# Fitting a nanobody to an SbsA Ig-like domain

A phenylalanine, second to last in the target sequence, was the most distinctive residue of this site: its ring met all three binding loops (CDRs) of the starting nanobody. The target was a bacterial SbsA Ig-like domain-containing protein, possibly just one domain of it.

Target sequence: MPQREVGRAVRASSCAADDPVRVLYLDPMDGATGVFRDALVVASLSHALDAASVTAEAFAVEDEEGTVPGRTVLSPDGRCVVWRAERLLAPGTAHRVTVAGLRDVRGRTVAPHRSRFVPCDLTYRDVFD

Starting nanobody: QVQLVESGGGLVQAGGSLRLSCAASGATFSLKGMTWFRQAPGKEREFVAAVNYAKGKLTYLPSVKGRFTISRDNAKNTVYLQMSSLKPEDTAVYYCGGLAIEPTGFPYPRMYWGQGTQVTVSS

The predicted pose of the binder on its target:
């Protein structure tokens, strides 16, 4: 196996093209509470995504009543997905985020990622407007 | 890109007072407001107080209104929570949070949190 030597390690400094495609983090973080009811759910990706793969099935948020209606927006560099609910998030109940089935621009599937958070009773507007 | 550090927690008897501080550093120009949340053992983190930087609006959890005051030092990147008439139910770890919106790149609101400071109110 061509192992990383000093010079080769330098040439592969950022998420190398052959590295697995994955979610680097989610905001809100797993286990977060006190999340505002109008918070966005944001995923940072290791590689640029194929925009066609950013579907409602690939980035879903669920609460006790089922799938929360929402829309996704992909950043211009393809590395950040923002999910916005079409209604205020239900306070005091667990929300589960599932990211699965996203693909990068090379067609590789992103490793699945799951997290949960609990909204509080307030919106950003209530507190900061 | 914003760092928050809380201080001022401790042990106090019921009816006493404490003042918590939250010092912000880093990209503080991006902050639009500051908030205090608290988390008691076995409970979810709950909102306590907030200040809107642009409008100066103050918001409080009803059970602390009249007892707690959030304030901002105009010359510093520091927010305070003055707590008076403390009760055992105020016992919690208190967290400072900052709402930031970066002026460049992909704009979305982001919360930064400190590591928390313990407040214990004995009866």
């Amino acid at each position: 196996m061509p192992q990383r030597e000093v010079g080769r390690a330098v040439r592969a400094s950022s998420c190398a093209a052959d590295d697995p495609v994955r979610v680097l983090y989610l905001d809100p973080m797993d286990g977060a509470t006190g999340v505002f009811r109008d918070a966005l759910v944001v995923a940072s990706l290791s590689h640029a995504l194929d925009a066609a793969s950013v579907t409602a099935e690939a980035f879903a948020v669920e609460d006790e009543e089922g799938t929360v209606p929402g829309r996704t927006v992909l950043s211009p560099d393809g590395r950040c997905v923002v999910w916005r609910a079409e209604r205020l998030l239900a306070p005091g109940t667990a929300h589960r985020v599932t990211v699965a089935g996203l693909r990068d621009v090379r067609g590789r599937t992103v490793a699945p990622h799951r997290s949960r958070f609990v909204p509080c009773d307030l919106t950003y507007r209530d507190v900061f407007d | 890109q914003v760092q928050l550090v809380e201080s001022g927690g401790g042990l106090v008897q019921a009816g006493g007072s404490l003042r918590l501080s939250c010092a912000a550093s880093g990209a503080t120009f991006s902050l639009k407001g500051m908030t205090w949340f608290r988390q008691a053992p076995g409970k979810e983190r709950e909102f306590v107080a907030a200040v809107n930087y642009a409008k100066g609006k103050l918001t409080y959890l009803p059970s602390v209104k009249g007892r707690f005051t959030i304030s901002r030092d105009n010359a510093k990147n520091t927010v305070y929570l003055q707590m008076s008439s403390l009760k055992p139910e105020d016992t919690a770890v208190y967290y400072c949070g900052g709402l930031a919106i970066e002026p460049t790149g992909f704009p979305y609101p982001r919360m930064y949190w400190g590591q928390g400071t313990q407040v214990t109110v004995s009866s």

All structures and effects were computed, and none was measured by experiment. Numbering runs sequentially along each chain and follows no antibody scheme.

At the start, target Phe128 lay in a short helix, against binder Thr35, Asn52 and Leu99. The binder's framework covered target Thr33, Phe36 and Leu122, while CDR3 reached a largely nonpolar patch around target Val42, Val73 and Val82. Each new design was built from, and compared with, the best one so far, called the working design.

## 1. A54R+F106I

A54R+F106I was a predicted improvement and became the working design. In CDR3, Phe106 had rested on target Val73, Ser75, Pro76 and Val82, whereas the smaller isoleucine met Val73, Leu74 and Ser75. In CDR2, Ala54 had made no lasting contact, and arginine just reached the oppositely charged target Asp129. Either edit could have supplied the gain.

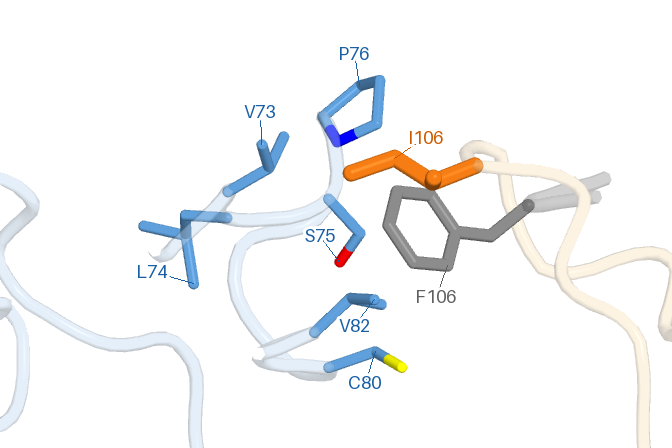
F106I near target Val73, Leu74 and Ser75, with the old side chain gray, the new one orange and target residues blue. Only one of the repeated predictions is pictured each time, with dashes for its possible hydrogen bonds; the text follows the consensus of the predictions, so the two can differ.

## 2. P109E

The P109E edit was neutral for predicted binding and was not kept. CDR3 Pro109 had leaned on target Leu40 and Tyr124, which glutamate only grazed. Binder Tyr108 picked up Leu40, perhaps compensating.

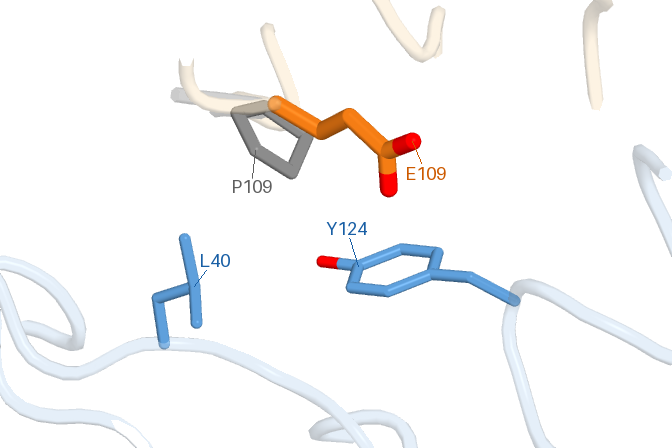
P109E beside target Leu40 and Tyr124.

## 3. N52S

The N52S design was predicted to associate more readily than the working design, and replaced it. At this CDR2 position, both asparagine and serine touched target Phe128 and hydrogen-bonded to its backbone. Binder Lys55 lost its hold on target Asp129, so the contacts alone did not explain the gain. The shorter serine may have made the same bond with less strain.

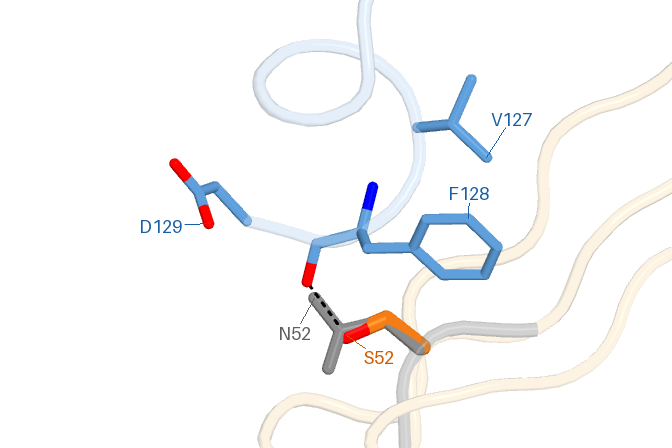
N52S beside target Val127, Phe128 and Asp129.

## 4. L99G

The bottom line on L99G was poorer predicted binding, so leucine stayed. In CDR3, Leu99 had sat against target Tyr124 and Phe128, which glycine hardly reached. A new hydrogen bond from the backbone of binder Ala100 to Tyr124 apparently could not repay the lost nonpolar packing.

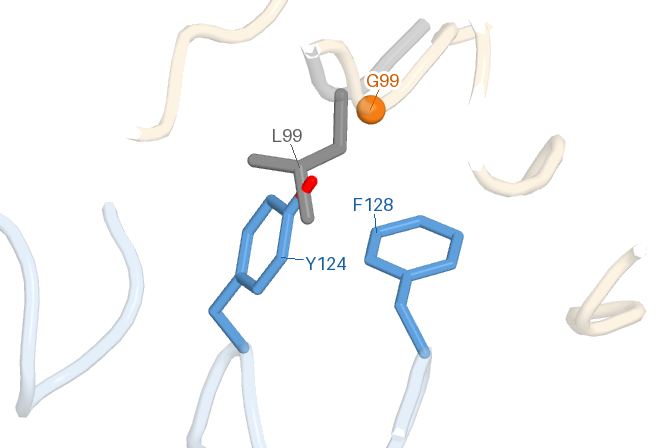
L99G beside target Tyr124 and Phe128.

## 5. K32I

Once K32I was introduced, the modelled binder was neither tighter nor weaker, and lysine was retained. CDR1 Lys32 had only brushed target Phe128, and isoleucine made no lasting contact, so there was probably little to lose at this stage.

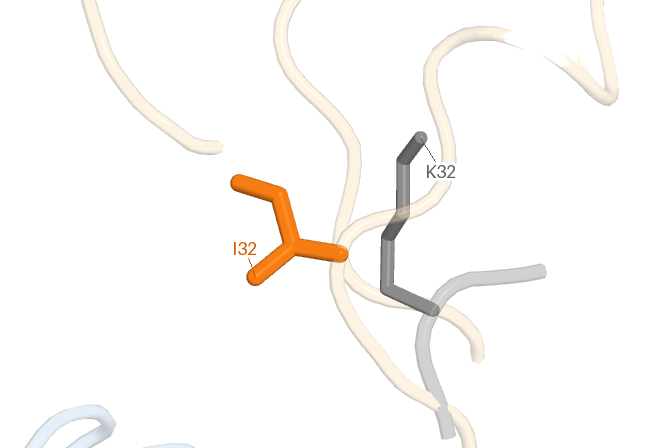
K32I, with no target residue near enough to draw.

## 6. T59Y+I106W+P109Y

According to the model, T59Y+I106W+P109Y greatly decreased binding, and it was discarded. Trp106 spread beyond isoleucine's footprint onto target Pro76, Cys80 and Val82, but Tyr109 lost proline's contacts. Tyr59 in CDR2, like threonine, merely skimmed target Asp126 and Val127. The binder shifted, and its Lys57 lost a hydrogen bond to the Asp126 backbone. The combined bulk may have unseated it.

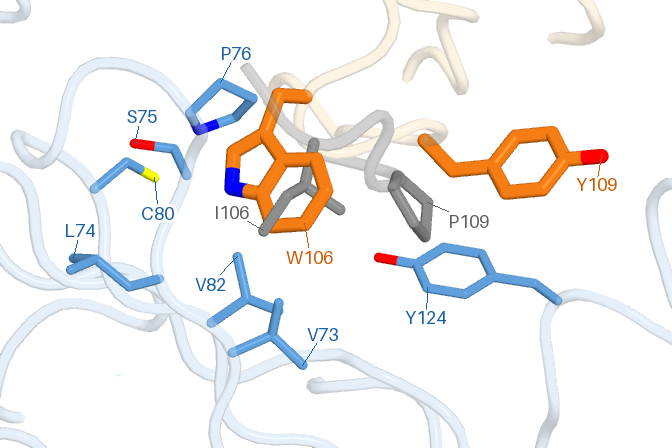
I106W+P109Y with target Val73, Pro76, Val82 and Tyr124.

## 7. I106A

I106A was a predicted setback and was dropped. Alanine kept target Ser75 but lost Val73 and Leu74. No other contact changed, suggesting that this position needed enough hydrocarbon to reach the target strand.

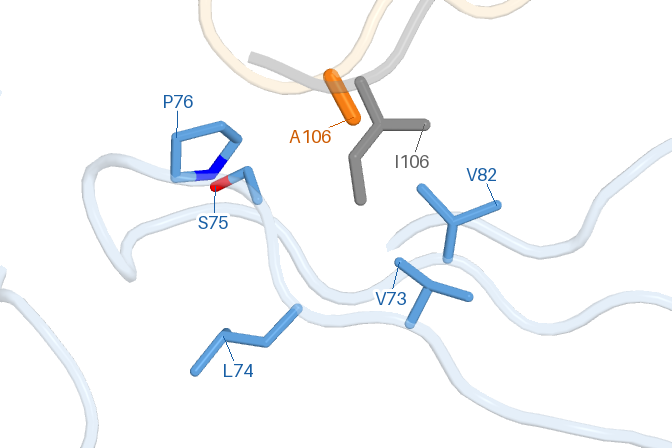
I106A beside target Val73, Leu74 and Ser75.

## 8. F29S+P109E

The F29S+P109E edits hurt predicted binding and were not kept. Glu109 only grazed target Leu40 and left Tyr124, while CDR1 position 29 had no stable target contact before or after. Since P109E alone had been neutral in an earlier background, suspicion fell on losing Phe29, whose ring may have supported its own loop.

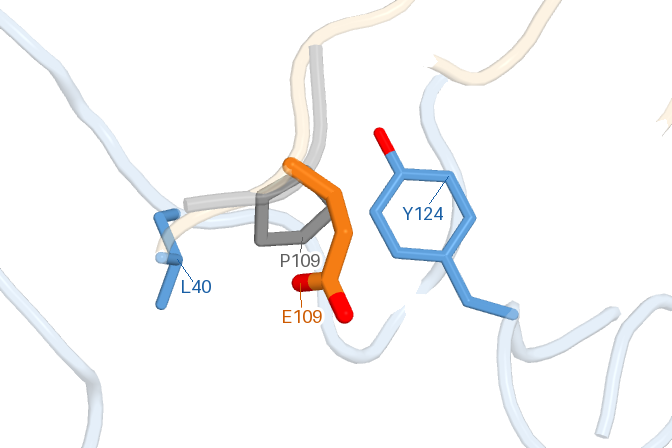
P109E beside target Leu40 and Tyr124.

## 9. I106L

The I106L design was expected to associate less readily, so isoleucine stayed. Leucine kept target Val73 and Ser75 and traded Leu74 for Val82. Because the two side chains are isomers, shape probably mattered: isoleucine branches closer to the backbone.

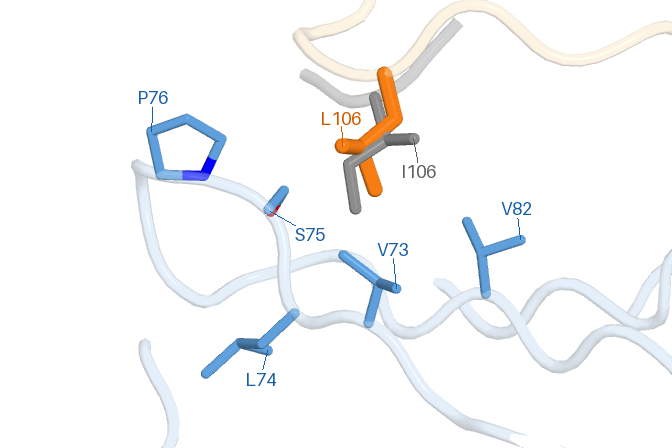
I106L beside target Val73, Leu74, Ser75 and Val82.

## 10. G33M+T59D+P109R

The verdict on G33M+T59D+P109R was far poorer predicted binding, and it was discarded. Previously, CDR1 Gly33 had lain near target Phe128, binder Thr59 near target Asp126, and binder Pro109 against target Leu40 and Tyr124. The new design could not be placed reliably, so crowding by methionine or repulsion between aspartates remained conjecture.

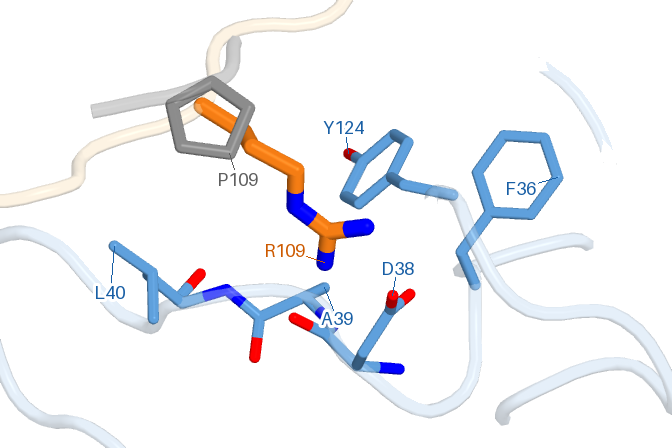
P109R laid onto the earlier design's pose, near target Phe36, Leu40 and Tyr124.

## 11. V51F+Y108I

With V51F+Y108I introduced, the nanobody became a weaker binder in the model, and neither edit was kept. CDR2 position 51 barely reached target Phe128 either way. In CDR3, Ile108 preserved tyrosine's contact with target Val42 and added Val82. These contacts did not explain the loss.

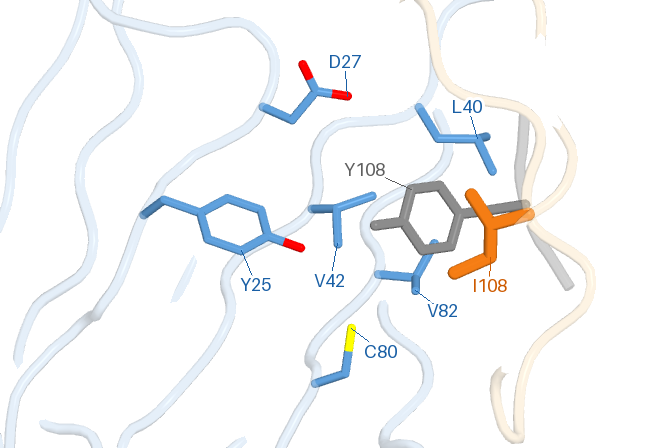
Y108I beside target Leu40, Val42 and Val82.

## 12. G33I+G105F

According to the model, G33I+G105F decreased binding, so both glycines stayed. Each had scarcely touched the target. Now Ile33 pressed on target Val127 and Phe128, and CDR3 Phe105 covered the target's Val73 patch. However, the binder moved: its Thr35 and Ala50 left Phe128, and its Ser52 hydrogen-bonded to target Asp129 instead. The new packing seemed to come at the expense of the old.

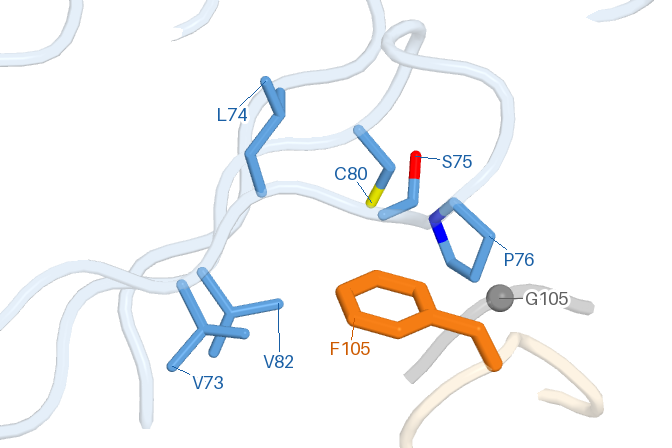
G105F beside target Val73, Pro76, Cys80 and Val82.

## 13. K55S+P107S+P109E

K55S+P107S+P109E was a predicted improvement, and all three edits were carried forward. CDR2 position 55 still only brushed target Asp129, CDR3 position 107 still had no lasting contact, and Glu109 loosened proline's hold on target Leu40 and Tyr124.

The new contacts appeared elsewhere. Binder Lys32 formed a salt bridge with Asp129, binder Tyr108 reached Leu40, and binder Glu44 met target Thr33. Removing the prolines may have let CDR3 settle differently, though no single edit could be credited.

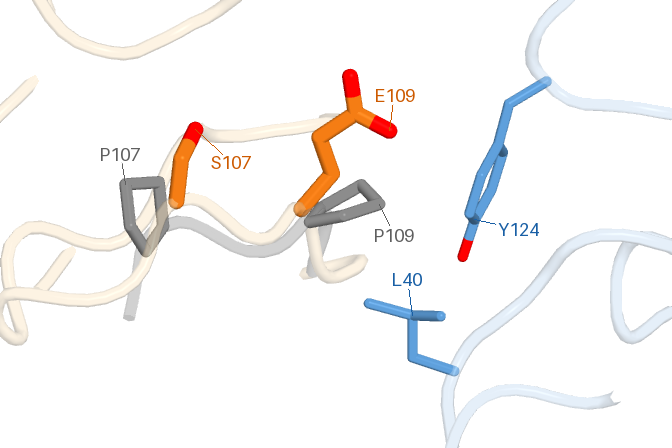
P107S+P109E with target Leu40 and Tyr124.

## 14. I106D+R110Q

The I106D+R110Q edits severely hurt predicted binding and were rejected. Ile106 had by now rested on target Val73, Ser75 and Val82, while aspartate barely reached Val73. In CDR3, Arg110 had lain against target Tyr25 and hydrogen-bonded to it, while glutamine only grazed Tyr25 and Asp27. Both a charge facing a nonpolar patch and the lost bond were plausible costs.

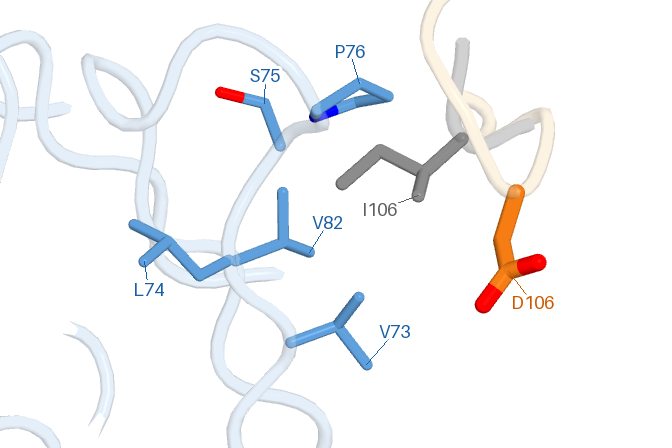
I106D beside target Val73, Ser75 and Val82.

## 15. P103N

The P103N design was predicted to associate more readily and became the working design. Neither residue at this CDR3 position made lasting contact with the target, so contacts offered no explanation. Replacing a rigid proline may have relaxed the loop.

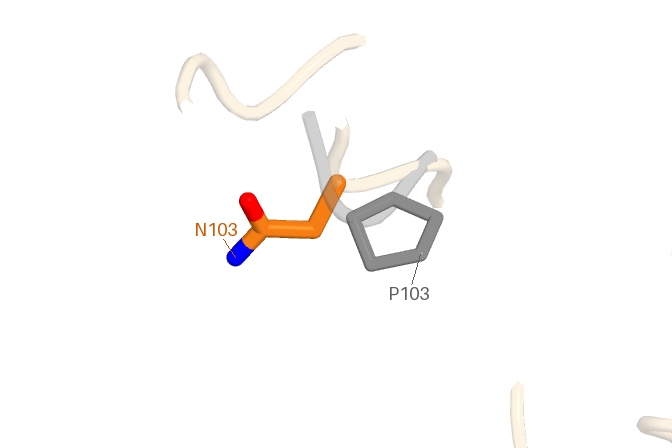
P103N, with no target residue near enough to draw.

## 16. T59S

The bottom line on T59S was unchanged predicted binding, and threonine stayed. Both small hydroxyl side chains just brushed target Val127, suggesting that threonine's extra methyl group contributed little.

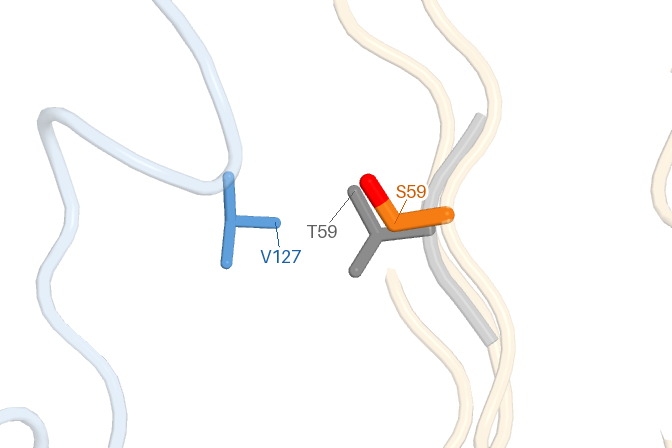
T59S beside target Val127.

## 17. L99I

Once L99I was introduced, the modelled binder became weaker, so leucine was retained. Both isomers met target Tyr124 and Phe128, leaving the loss unexplained by contacts. Leucine's more distant branch may have fitted the rings better.

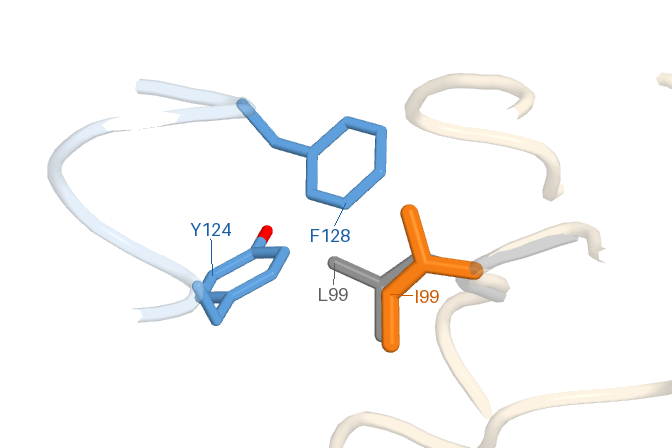
L99I beside target Tyr124 and Phe128.

## 18. A50T+S52T+T104N

According to the model, A50T+S52T+T104N sharply decreased binding, and it was discarded. In CDR2, Thr50 met target Val127 where alanine had met Phe128. Thr52 kept the hydrogen bond to Phe128 but no longer nestled against it, and binder Lys57 lost its bond to target Asp126. In CDR3, Asn104 firmed up a faint contact with target Cys80. Branched side chains may have crowded the target helix, but the edits were not tested separately.

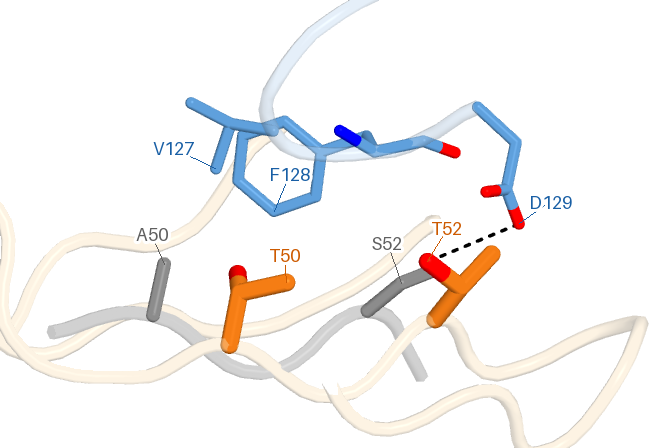
A50T+S52T beside target Val127, Phe128 and Asp129.

## What the target favored

The best design came from design 15 and carried N52S+A54R+K55S+P103N+F106I+P107S+P109E. It was predicted to bind far better than the start, with a confidently modelled interface.

Final sequence: QVQLVESGGGLVQAGGSLRLSCAASGATFSLKGMTWFRQAPGKEREFVAAVSYRSGKLTYLPSVKGRFTISRDNAKNTVYLQMSSLKPEDTAVYYCGGLAIENTGISYERMYWGQGTQVTVSS

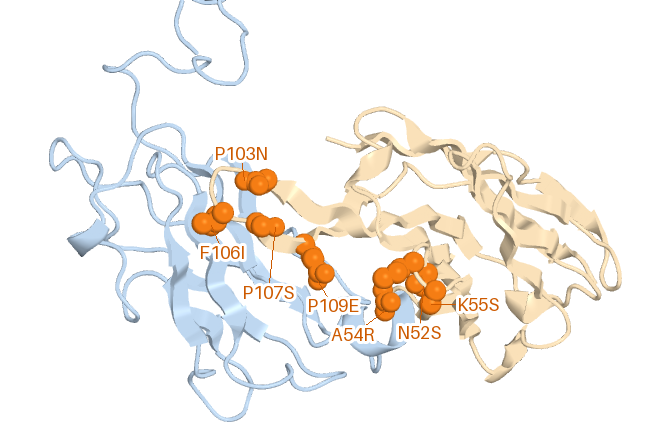
The final complex, with the target pale blue, the binder pale orange and side chains that differ from the start as orange spheres.

The predictions favored a close fit around target Phe128, supplied by binder Thr35, a small Ala50, a short hydrogen-bonding Ser52, and leucine rather than glycine or isoleucine at 99. The binder's basic Lys32, Arg54 and Lys57 engaged the target's acidic end through a salt bridge and hydrogen bonds to its backbone, although Lys32 had been replaceable before its bridge formed.

In CDR3, the favored design put isoleucine at 106 against target Val73, aromatic Tyr108 over target Leu40 and Val42, and hydrogen-bonding Arg110 on target Tyr25, with polar residues replacing the prolines at 103, 107 and 109. Binder Phe37, Phe47 and Met111 added nonpolar packing but were never varied.

The predictions disfavored shrinking or reshaping binder residues 99 and 106. They also went against combinations that put a charge at 106 or added bulk at 33, 50, 52 or 105, even when the larger side chains touched more of the target.